The starting design was an antibody Fv placed against an HTH arsR-type domain-containing protein from Actinomycetes. Every structure and outcome here is a model's prediction, and none was measured at the bench.

Target: MTLTRAERIELLQAVADPVRWAVLEELADTTKCVCDIRKRVPVPANLLSYHLKVLRDTGLVTATRRGRWIDYALADDARRLMHAALPGGPAEGPA

Starting design: VH: DVQLKQSGPGLVQPSQSLSITCTVSGFSLTEYDVHWVRQSPGKGLEWLGVIETFGDKSYNAAFISRLTISKDNSKSQVFFKMNSLQANDTGIYYCGRAQDPGIIDYWGQGTSVTVSS VL: DIQMTQTTSSLSASLGDRVTISCRASQDVYNLFNWYQQKPDGTVKLLIYYANKLQSGVPSRFSGSGSGTDYSLTISNLEQEDIATYFCQQNLSYPLTFGGGTKLEIK

Here is the predicted structure of the unmutated complex.
């Protein structure tokens, strides 16, 4: 529930990357596979896979297998987590 | 424990085919890619190809005309076949697994292959 | 194809030394860059992945650093078991490509 300072910094570091920022924008309203993300975020596939792993490991995106494809979406809590990670954010407010 | 055990012949005549079976244990071929890499005195380590979890394959362009990689998930086996071997194909051939694309975290013991007339 | 260059092919050092092995990629690989150890008997292990992450079971005296095109492997307290050849490798794109290797010997 409550994020530590280290967890908050990790979340902010995950967002503070041009490729990961663009990926989060692509997932803001819809679920997408890697190929669809790459249409607007044109980086090599292995590099995108790395960035998706970083976002997944911090809890900002989810991955769901659909046969041969993996569909990515913002986690339900992603916006709440990003706001809570900011210095003085809601998760750190009242003790 | 993760293991990749390789079998296959060590001495091959010119123009013959090389077949190596990589038998894996401690993980599923449905969750990890398997790569093939060889080491030769003239060219060092060379990536040969990969078979991915769903069976899709990528080959090094230099080998694509004579290399076939396949697998049987239920037997935990990956099969490597390369045709038309020549002297410069002498080397050590490895299989290895990857969860993240192209990061080979466990390697087989290697198969030493000598091509002689 | 991305060329990986290890200009030092052989290196001698004493036990306890700090040793640095360098590798240069022909283009930016965005830290999709790994280090492998090959022992004299031919066994190969992953040491470092994503430029600076230590593989499970690898002693902490191994570390990786660098970015862009220039990367290094450091062994901080050389031990006898570190006699091996060290290879860099990029996984940004296929074909995967390796450096020529740096053979480390204990004098």
């Amino acid at each position: 529930m409550t994020l530590t300072r280290a967890e908050r910094i990790e979340l902010l570091q995950a967002v503070a990357d041009p490729v990961r920022w663009a990926v989060l924008e692509e997932l803001a309203d819809t679920t997408k596979c890697v190929c669809d993300i790459r249409k607007r975020v044109p980086v090599p596939a292995n590099l995108l896979s790395y960035h998706l792993k970083v976002l997944r490991d911090t809890g900002l995106v989810t991955a769901t297998r659909r046969g041969r494809w993996i569909d990515y979406a913002l986690a339900d809590d992603a916006r709440r987590l990003m706001h809570a990670a900011l210095p003085g954010g809601p998760a750190e407010g009242p003790a | 424990d993760v293991q990749l055990k390789q079998s296959g012949p060590g001495l091959v005549q010119p123009s013959q085919s090389l077949s190596i079976t990589c038998t894996v244990s401690g993980f599923s071929l449905t969750e990890y890619d398997v790569h093939w890499v060889r080491q030769s005195p003239g060219k060092g380590l060379e990536w040969l190809g990969v078979i991915e979890t769903f069976g899709d394959k990528s080959y090094n362009a230099a080998f694509i005309s004579r290399l076939t990689i396949s697998k049987d998930n239920s037997k935990s086996q990956v099969f490597f076949k390369m045709n038309s071997l020549q002297a410069n194909d002498t080397g050590i051939y490895y299989c290895g697994r990857a969860q993240d694309p192209g990061i080979i975290d466990y390697w087989g013991q290697g198969t030493s292959v000598t091509v002689s007339s | 194809d991305i060329q990986m260059t290890q200009t030092t092919s052989s290196l001698s050092a004493s036990l306890g030394d700090r040793v640095t092995i360098s590798c240069r990629a022909s283009q930016d690989v965005y830290n999709l860059f790994n280090w492998y150890q090959q022992k004299p008997d031919g066994t190969v292990k992953l040491l470092i992945y994503y430029a600076n992450k230590l593989q499970s079971g690898v002693p902490s005296r191994f570390s990786g650093s660098g970015s862009g095109t220039d990367y290094s492997l450091t062994i901080s307290n050389l031990e006898q078991e570190d006699i091996a050849t060290y290879f860099c490798q990029q996984n940004l794109s296929y074909p995967l490509t390796f450096g020529g290797g740096t053979k480390l010997e204990i004098k």

Numbering runs sequentially along each chain rather than by an antibody scheme. The Fv covered two patches. At the first, light-chain Y30, L32 and Y50 and heavy-chain P101 lay against a target helix bearing N46, L47 and Y50. Light-chain N91 made a backbone hydrogen bond to target N46, and light-chain L92 rested on target P44 in the adjoining loop. At the second, a strand and loop, heavy-chain F54 lay across target R65, G67 and R68, while heavy-chain D56 formed a salt bridge with R68.

This was the first template, meaning the running best from which each design was made and against which it was judged.

## Design 1: the two third loops

Heavy-chain D100A with light-chain L92P ranked far worse. D100 in CDR-H3 had only grazed target K53, while L92 in CDR-L3 had covered target P44. The model could no longer place the Fv reliably. Proline may have distorted CDR-L3, though the two changes were not separated.

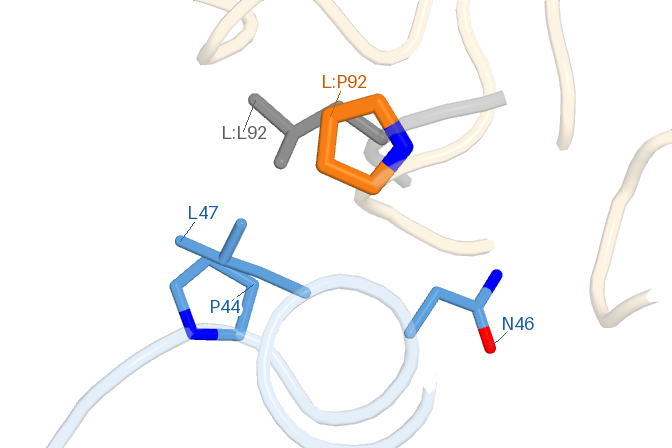
Light-chain L92P is shown near target P44, N46 and L47, with the old side chain gray, the new one orange and target residues blue. Throughout, dashed lines are the polar contacts of just the one model drawn; only those that persist from model to model count as bonds in the text.

## Design 2: near target P44 and N46

Heavy-chain P101T with light-chain L92F scored far below the template. P101 had sat against target N46 and L92 against target P44, but the variant had no dependable binding position. Threonine could have loosened CDR-H3, or phenylalanine could have fitted poorly where leucine had been.

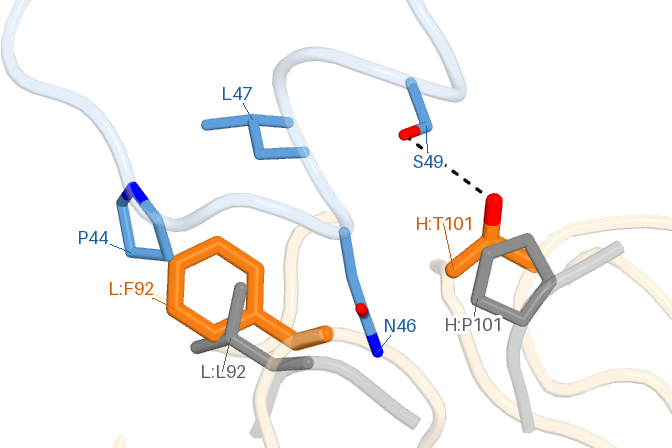
Light-chain L92F and heavy-chain P101T appear with target P44, N46, L47 and S49.

## Design 3: CDR-H2 and CDR-L3

Heavy-chain F54T with light-chain N91L/Y94Q was less likely to bind, by the model. F54 had spanned target R65, G67 and R68, whereas threonine reached only R68. Light-chain L91 kept the backbone bond to target N46, and Q94 lost the tyrosine's faint contact with it. The missing ring is a plausible cause, since aromatic faces sit well against arginine side chains.

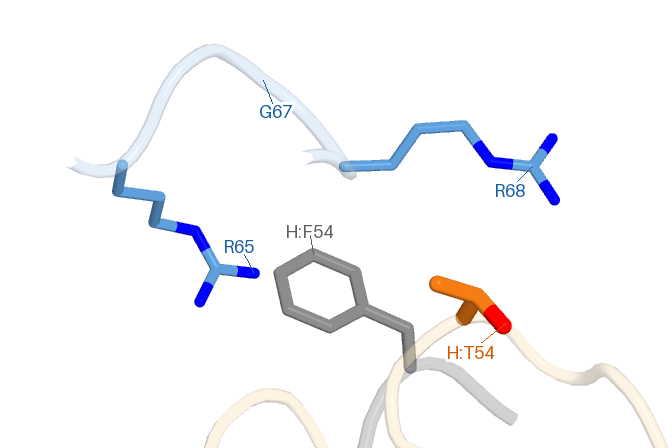
Heavy-chain F54T is shown beside target R65, G67 and R68.

## Design 4: heavy-chain 30 and 100

Heavy-chain T30I/D100L scored above the template and replaced it. Position 30 in CDR-H1 had no consistent target contact either way, but L100 settled against target K53, which aspartate had only brushed. An acid looks like the natural partner for lysine, yet lysine also has a long hydrocarbon stem that leucine can cover. That may explain the gain, although T30I came along too.

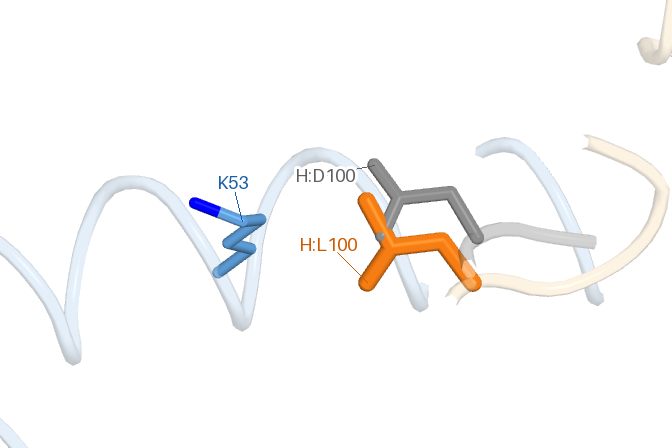
Heavy-chain D100L is drawn with target K53.

## Design 5: heavy-chain 31 and 58

Heavy-chain E31S/S58E left the ranking about level. Neither position, in CDR-H1 and CDR-H2 respectively, engaged the target before or after, so moving a negative charge between them apparently mattered little. The template stayed.

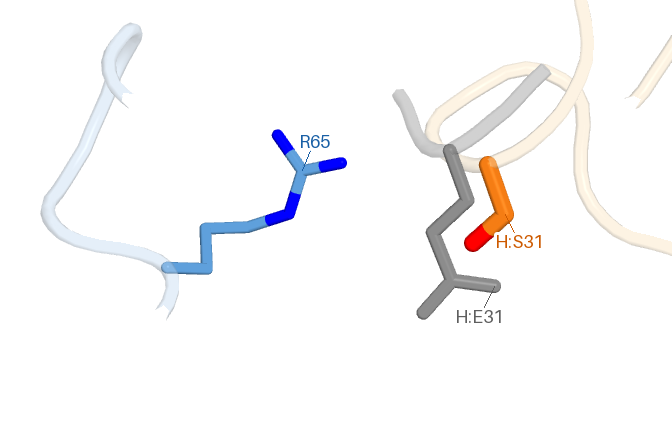
Heavy-chain E31S is shown with target R65.

## Design 6: CDR-H2 and the light-chain framework

Heavy-chain T53Q with light-chain Y49N scored about the same as the template and was not kept. Both positions had been clear of the target; now Q53 grazed target I70 and N49 grazed target Y50. Heavy-chain F54 also gained target I70 and heavy-chain L100 gained target S49 and Y50, while light-chain L32 lost target Y50. The extra contacts brought no net benefit.

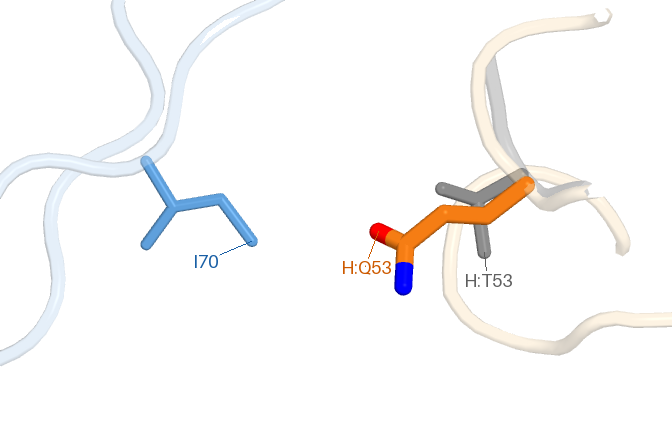
Heavy-chain T53Q appears near target I70, with the old binder laid onto the new pose.

## Design 7: CDR-H1, CDR-H3 and the framework

Heavy-chain E31S/I103E with light-chain Y49N ranked better, and all three changes entered the template. Heavy-chain positions 31 and 103 remained out of contact, and light-chain N49 lightly touched target Y50. Heavy-chain L100 again spread onto target S49 and Y50, and light-chain L32 again lost target Y50. Heavy-chain P101 regained its contact with target N46.

Two of these changes had already appeared in neutral designs, which makes heavy-chain I103E a candidate, perhaps through its charge near a basic target surface. It was never tested alone, so the combination may be what counted.

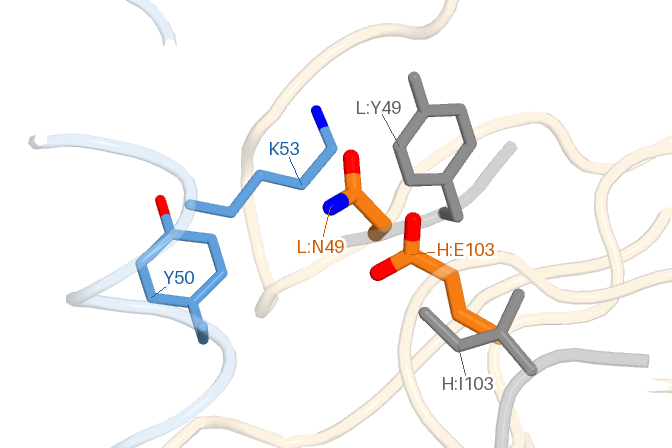
Light-chain Y49N and heavy-chain I103E are shown with target Y50 and K53.

## Design 8: CDR-H1 and CDR-L2

Heavy-chain I30D with light-chain Y50S was expected to hurt badly. I30 had by now been skimming target R65, and aspartate lost that contact despite its complementary charge. Light-chain Y50 had lain against target L47 and Y50, while serine only just reached the latter. Light-chain Y30 also lost target P44. New contacts from heavy-chain F54 to target I70 and light-chain L32 to target Y50 did not compensate, probably because too much nonpolar cover had gone.

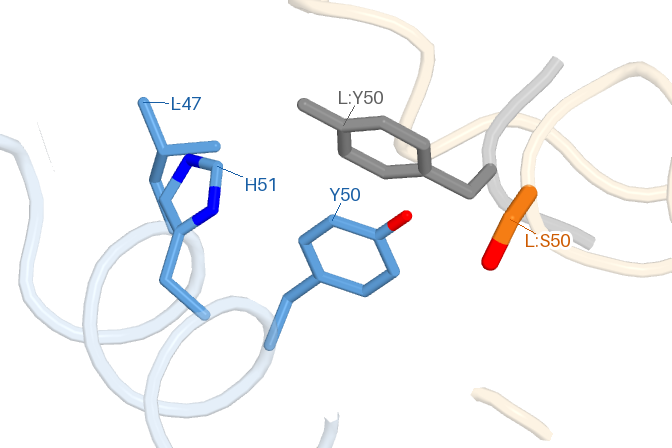
Light-chain Y50S is drawn beside target L47, Y50 and H51.

## Design 9: two light-chain tyrosines

Light-chain Y30I/Y50M ranked far worse. Y30 in CDR-L1 had covered target P44 and L47, and Y50 in CDR-L2 had covered target L47 and Y50. With both replaced, the model found no convincing arrangement. Isoleucine and methionine are hydrophobic too, which suggests that a broad, flat ring mattered at one or both sites.

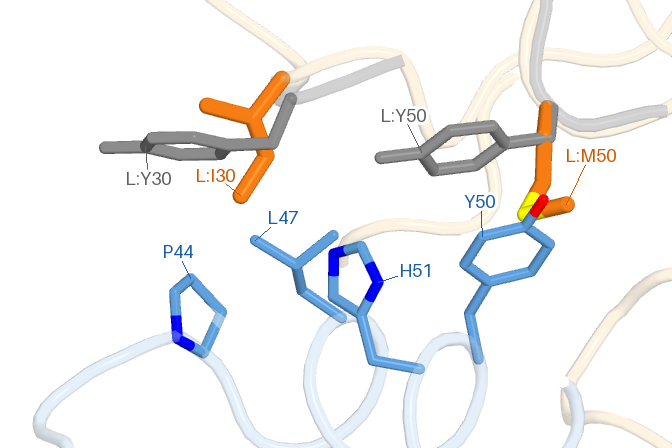
Light-chain Y30I/Y50M is shown with target P44, L47, Y50 and H51, the variant laid onto the earlier design's pose.

## Design 10: two leucines

Heavy-chain L100I with light-chain L32D made binding much less likely, by the model. L100 had contacted target S49, Y50 and K53, and L32 had contacted target N46 and L47; afterward the docking was uncertain. Burying aspartate against a leucine would be costly. Isoleucine branches closer to the backbone than leucine, however, so the milder-looking change cannot be cleared.

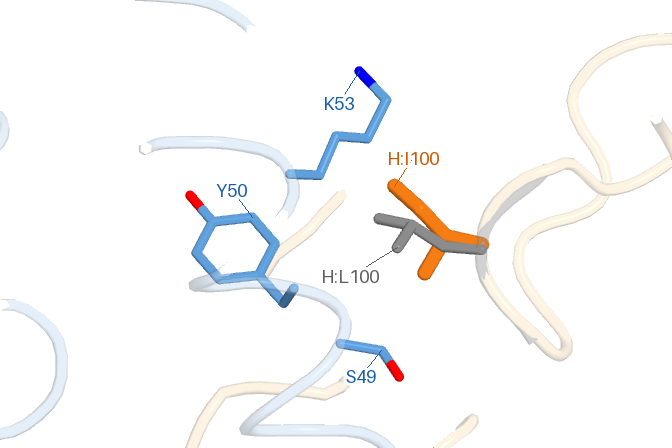
Heavy-chain L100I appears with target S49, Y50 and K53, the variant laid onto the earlier design's pose.

## Design 11: around target N46 and L47

Heavy-chain P101L with light-chain L32Q/Y50R scored far below the template. P101 and L32 had both met target N46, and both light-chain residues had met target L47. No reliable pose remained. Polar and charged groups probably suited that leucine poorly, and losing proline may also have reshaped CDR-H3.

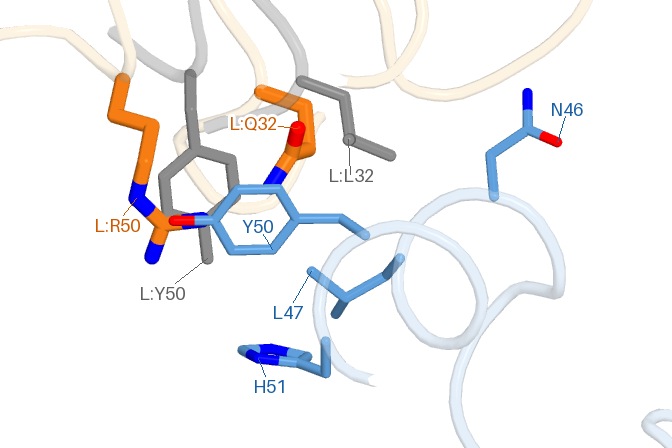
Light-chain L32Q/Y50R is shown among target N46, L47, Y50 and H51.

## Design 12: one change at each patch

For heavy-chain F54M with light-chain L92R, the ranking fell steeply. F54 had lain against target R65 and R68, with a backbone hydrogen bond to R68, but methionine kept only a glancing contact with R65. R92 retained the leucine's backbone bond to target N46 but lost target P44. The pose shifted, plausibly because both patches had lost a well-fitting side chain.

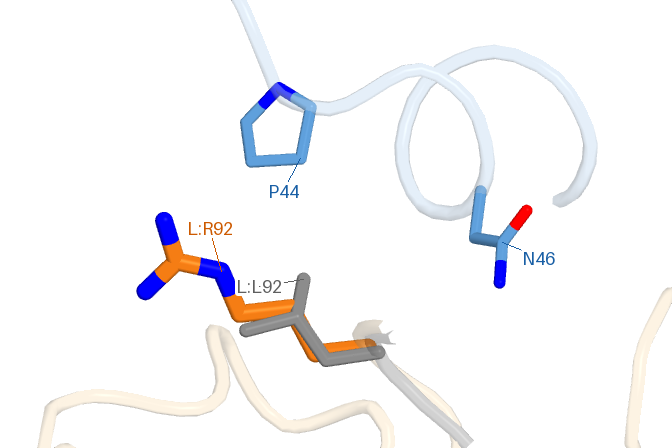
Light-chain L92R is drawn with target P44 and N46.

## Design 13: CDR-H1 and CDR-L3

Heavy-chain Y32N with light-chain L96A was expected to help, and this became the template. Neither position contacted the target consistently before or after, but heavy-chain P101 picked up target S49. Smaller side chains may have let CDR-H3 settle against the helix, though the contacts alone do not explain the gain.

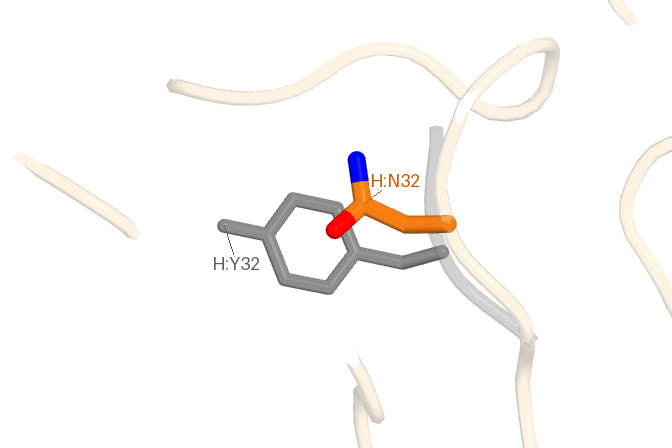
Heavy-chain Y32N is shown, with no target residue close enough to be drawn.

## Design 14: heavy-chain 54 and 101

Heavy-chain F54Y/P101G ranked far worse. F54 had been covering target R65, R68 and I70, with its backbone bond to R68, and P101 had rested on target N46 and S49. The model could not settle on a placement for the variant. Glycine may have made CDR-H3 too flexible, or tyrosine's added hydroxyl may have fitted poorly.

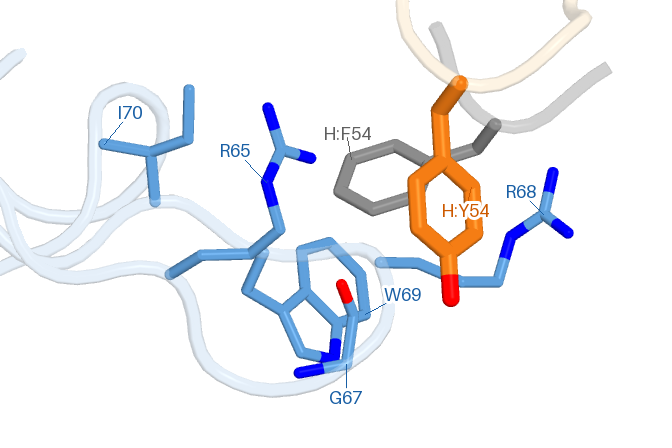
Heavy-chain F54Y appears with target R65, G67, R68, W69 and I70.

## Design 15: both position 30s and light-chain 91

Heavy-chain I30V with light-chain Y30F/N91F came in far below the template. Valine lost the backbone hydrogen bond that I30 now made to target R65, and heavy-chain L100 lost target S49. Yet light-chain F30 still covered target P44 and L47, and F91 kept the backbone bond to target N46. These modest losses do not fully explain so large a drop.

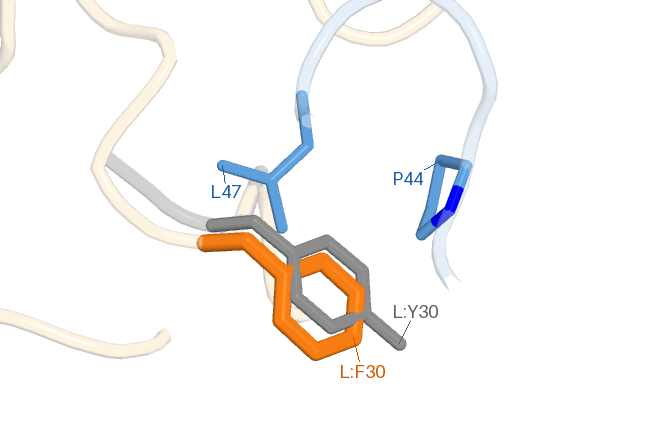
Light-chain Y30F is shown beside target P44 and L47.

## Design 16: larger side chains

Heavy-chain I30F/F54W with light-chain N91K was much less likely to bind, by the model. Heavy-chain F30 only brushed target R65, without the backbone bond. W54 covered target R65, G67 and R68 but lost I70 and the backbone bond to R68. Light-chain K91 kept its backbone bond to target N46, while heavy-chain Q99 lost target K53. The bigger rings may have disturbed the fit along the strand, and lysine added positive charge facing an already basic site.

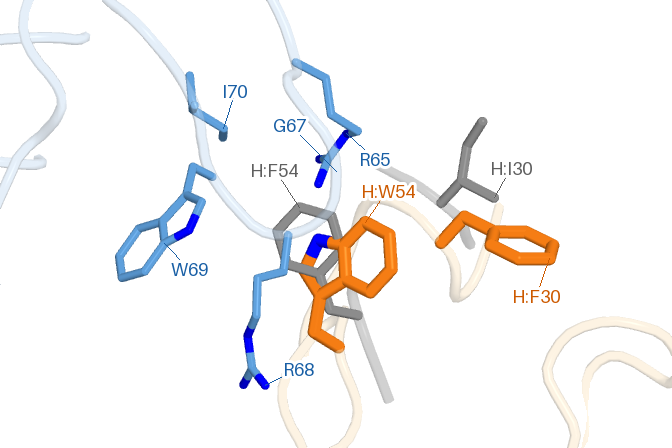
Heavy-chain F54W/I30F is drawn with target R65, G67, R68, W69 and I70.

## Design 17: heavy-chain 53 and 105

Heavy-chain T53Q/D105E made no real difference to the ranking and was not kept. Q53 retained threonine's slight contact with target R65 and added one with target I70, while position 105 in CDR-H3 stayed off the target. As in design 6, reaching I70 from here brought no evident reward.

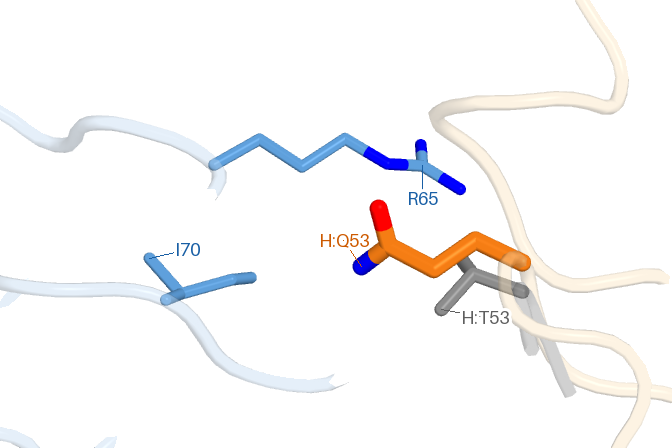
Heavy-chain T53Q is shown with target R65 and I70.

## The resulting design

Design 13 was the best overall, ranking far better than the start, with a confidently predicted interface. It carried heavy-chain T30I/E31S/Y32N/D100L/I103E and light-chain Y49N/L96A.

Final design: VH: DVQLKQSGPGLVQPSQSLSITCTVSGFSLISNDVHWVRQSPGKGLEWLGVIETFGDKSYNAAFISRLTISKDNSKSQVFFKMNSLQANDTGIYYCGRAQLPGEIDYWGQGTSVTVSS VL: DIQMTQTTSSLSASLGDRVTISCRASQDVYNLFNWYQQKPDGTVKLLINYANKLQSGVPSRFSGSGSGTDYSLTISNLEQEDIATYFCQQNLSYPATFGGGTKLEIK

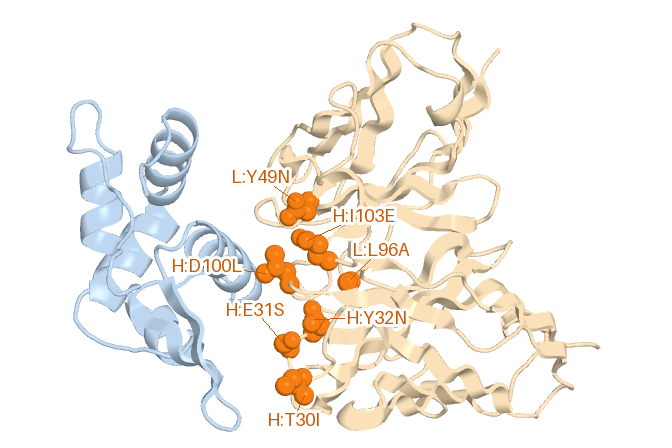
The whole final complex is shown with the target pale blue, the binder pale orange and the side chains that differ from the start as orange spheres.

## What this target wants

Because changes always came in groups, these preferences are inferences. At the helix and adjoining loop, the predictions favor aromatic and aliphatic cover: light-chain Y30 over target P44 and L47, light-chain L32 over target N46 and L47, light-chain Y50 over target L47 and Y50, and light-chain L92 on target P44. They also favor heavy-chain L100 across target S49, Y50 and K53, with heavy-chain Q99 beside K53 and a rigid heavy-chain P101 against target N46 and S49.

At the strand and loop, they favor phenylalanine at heavy-chain 54 against target R65, R68 and I70, the salt bridge from heavy-chain D56 to target R68 (never varied), and isoleucine at heavy-chain 30, with its backbone bond to target R65.

Light-chain N91 looks worth keeping too: every design replacing it ranked worse, even though its backbone bond to target N46 survived. The predictions argue against polar or charged replacements around target L47, removing the CDR-H3 proline, and assuming that a similar side chain can stand in for a central contact. They favor preserving that core and exploring the positions around it.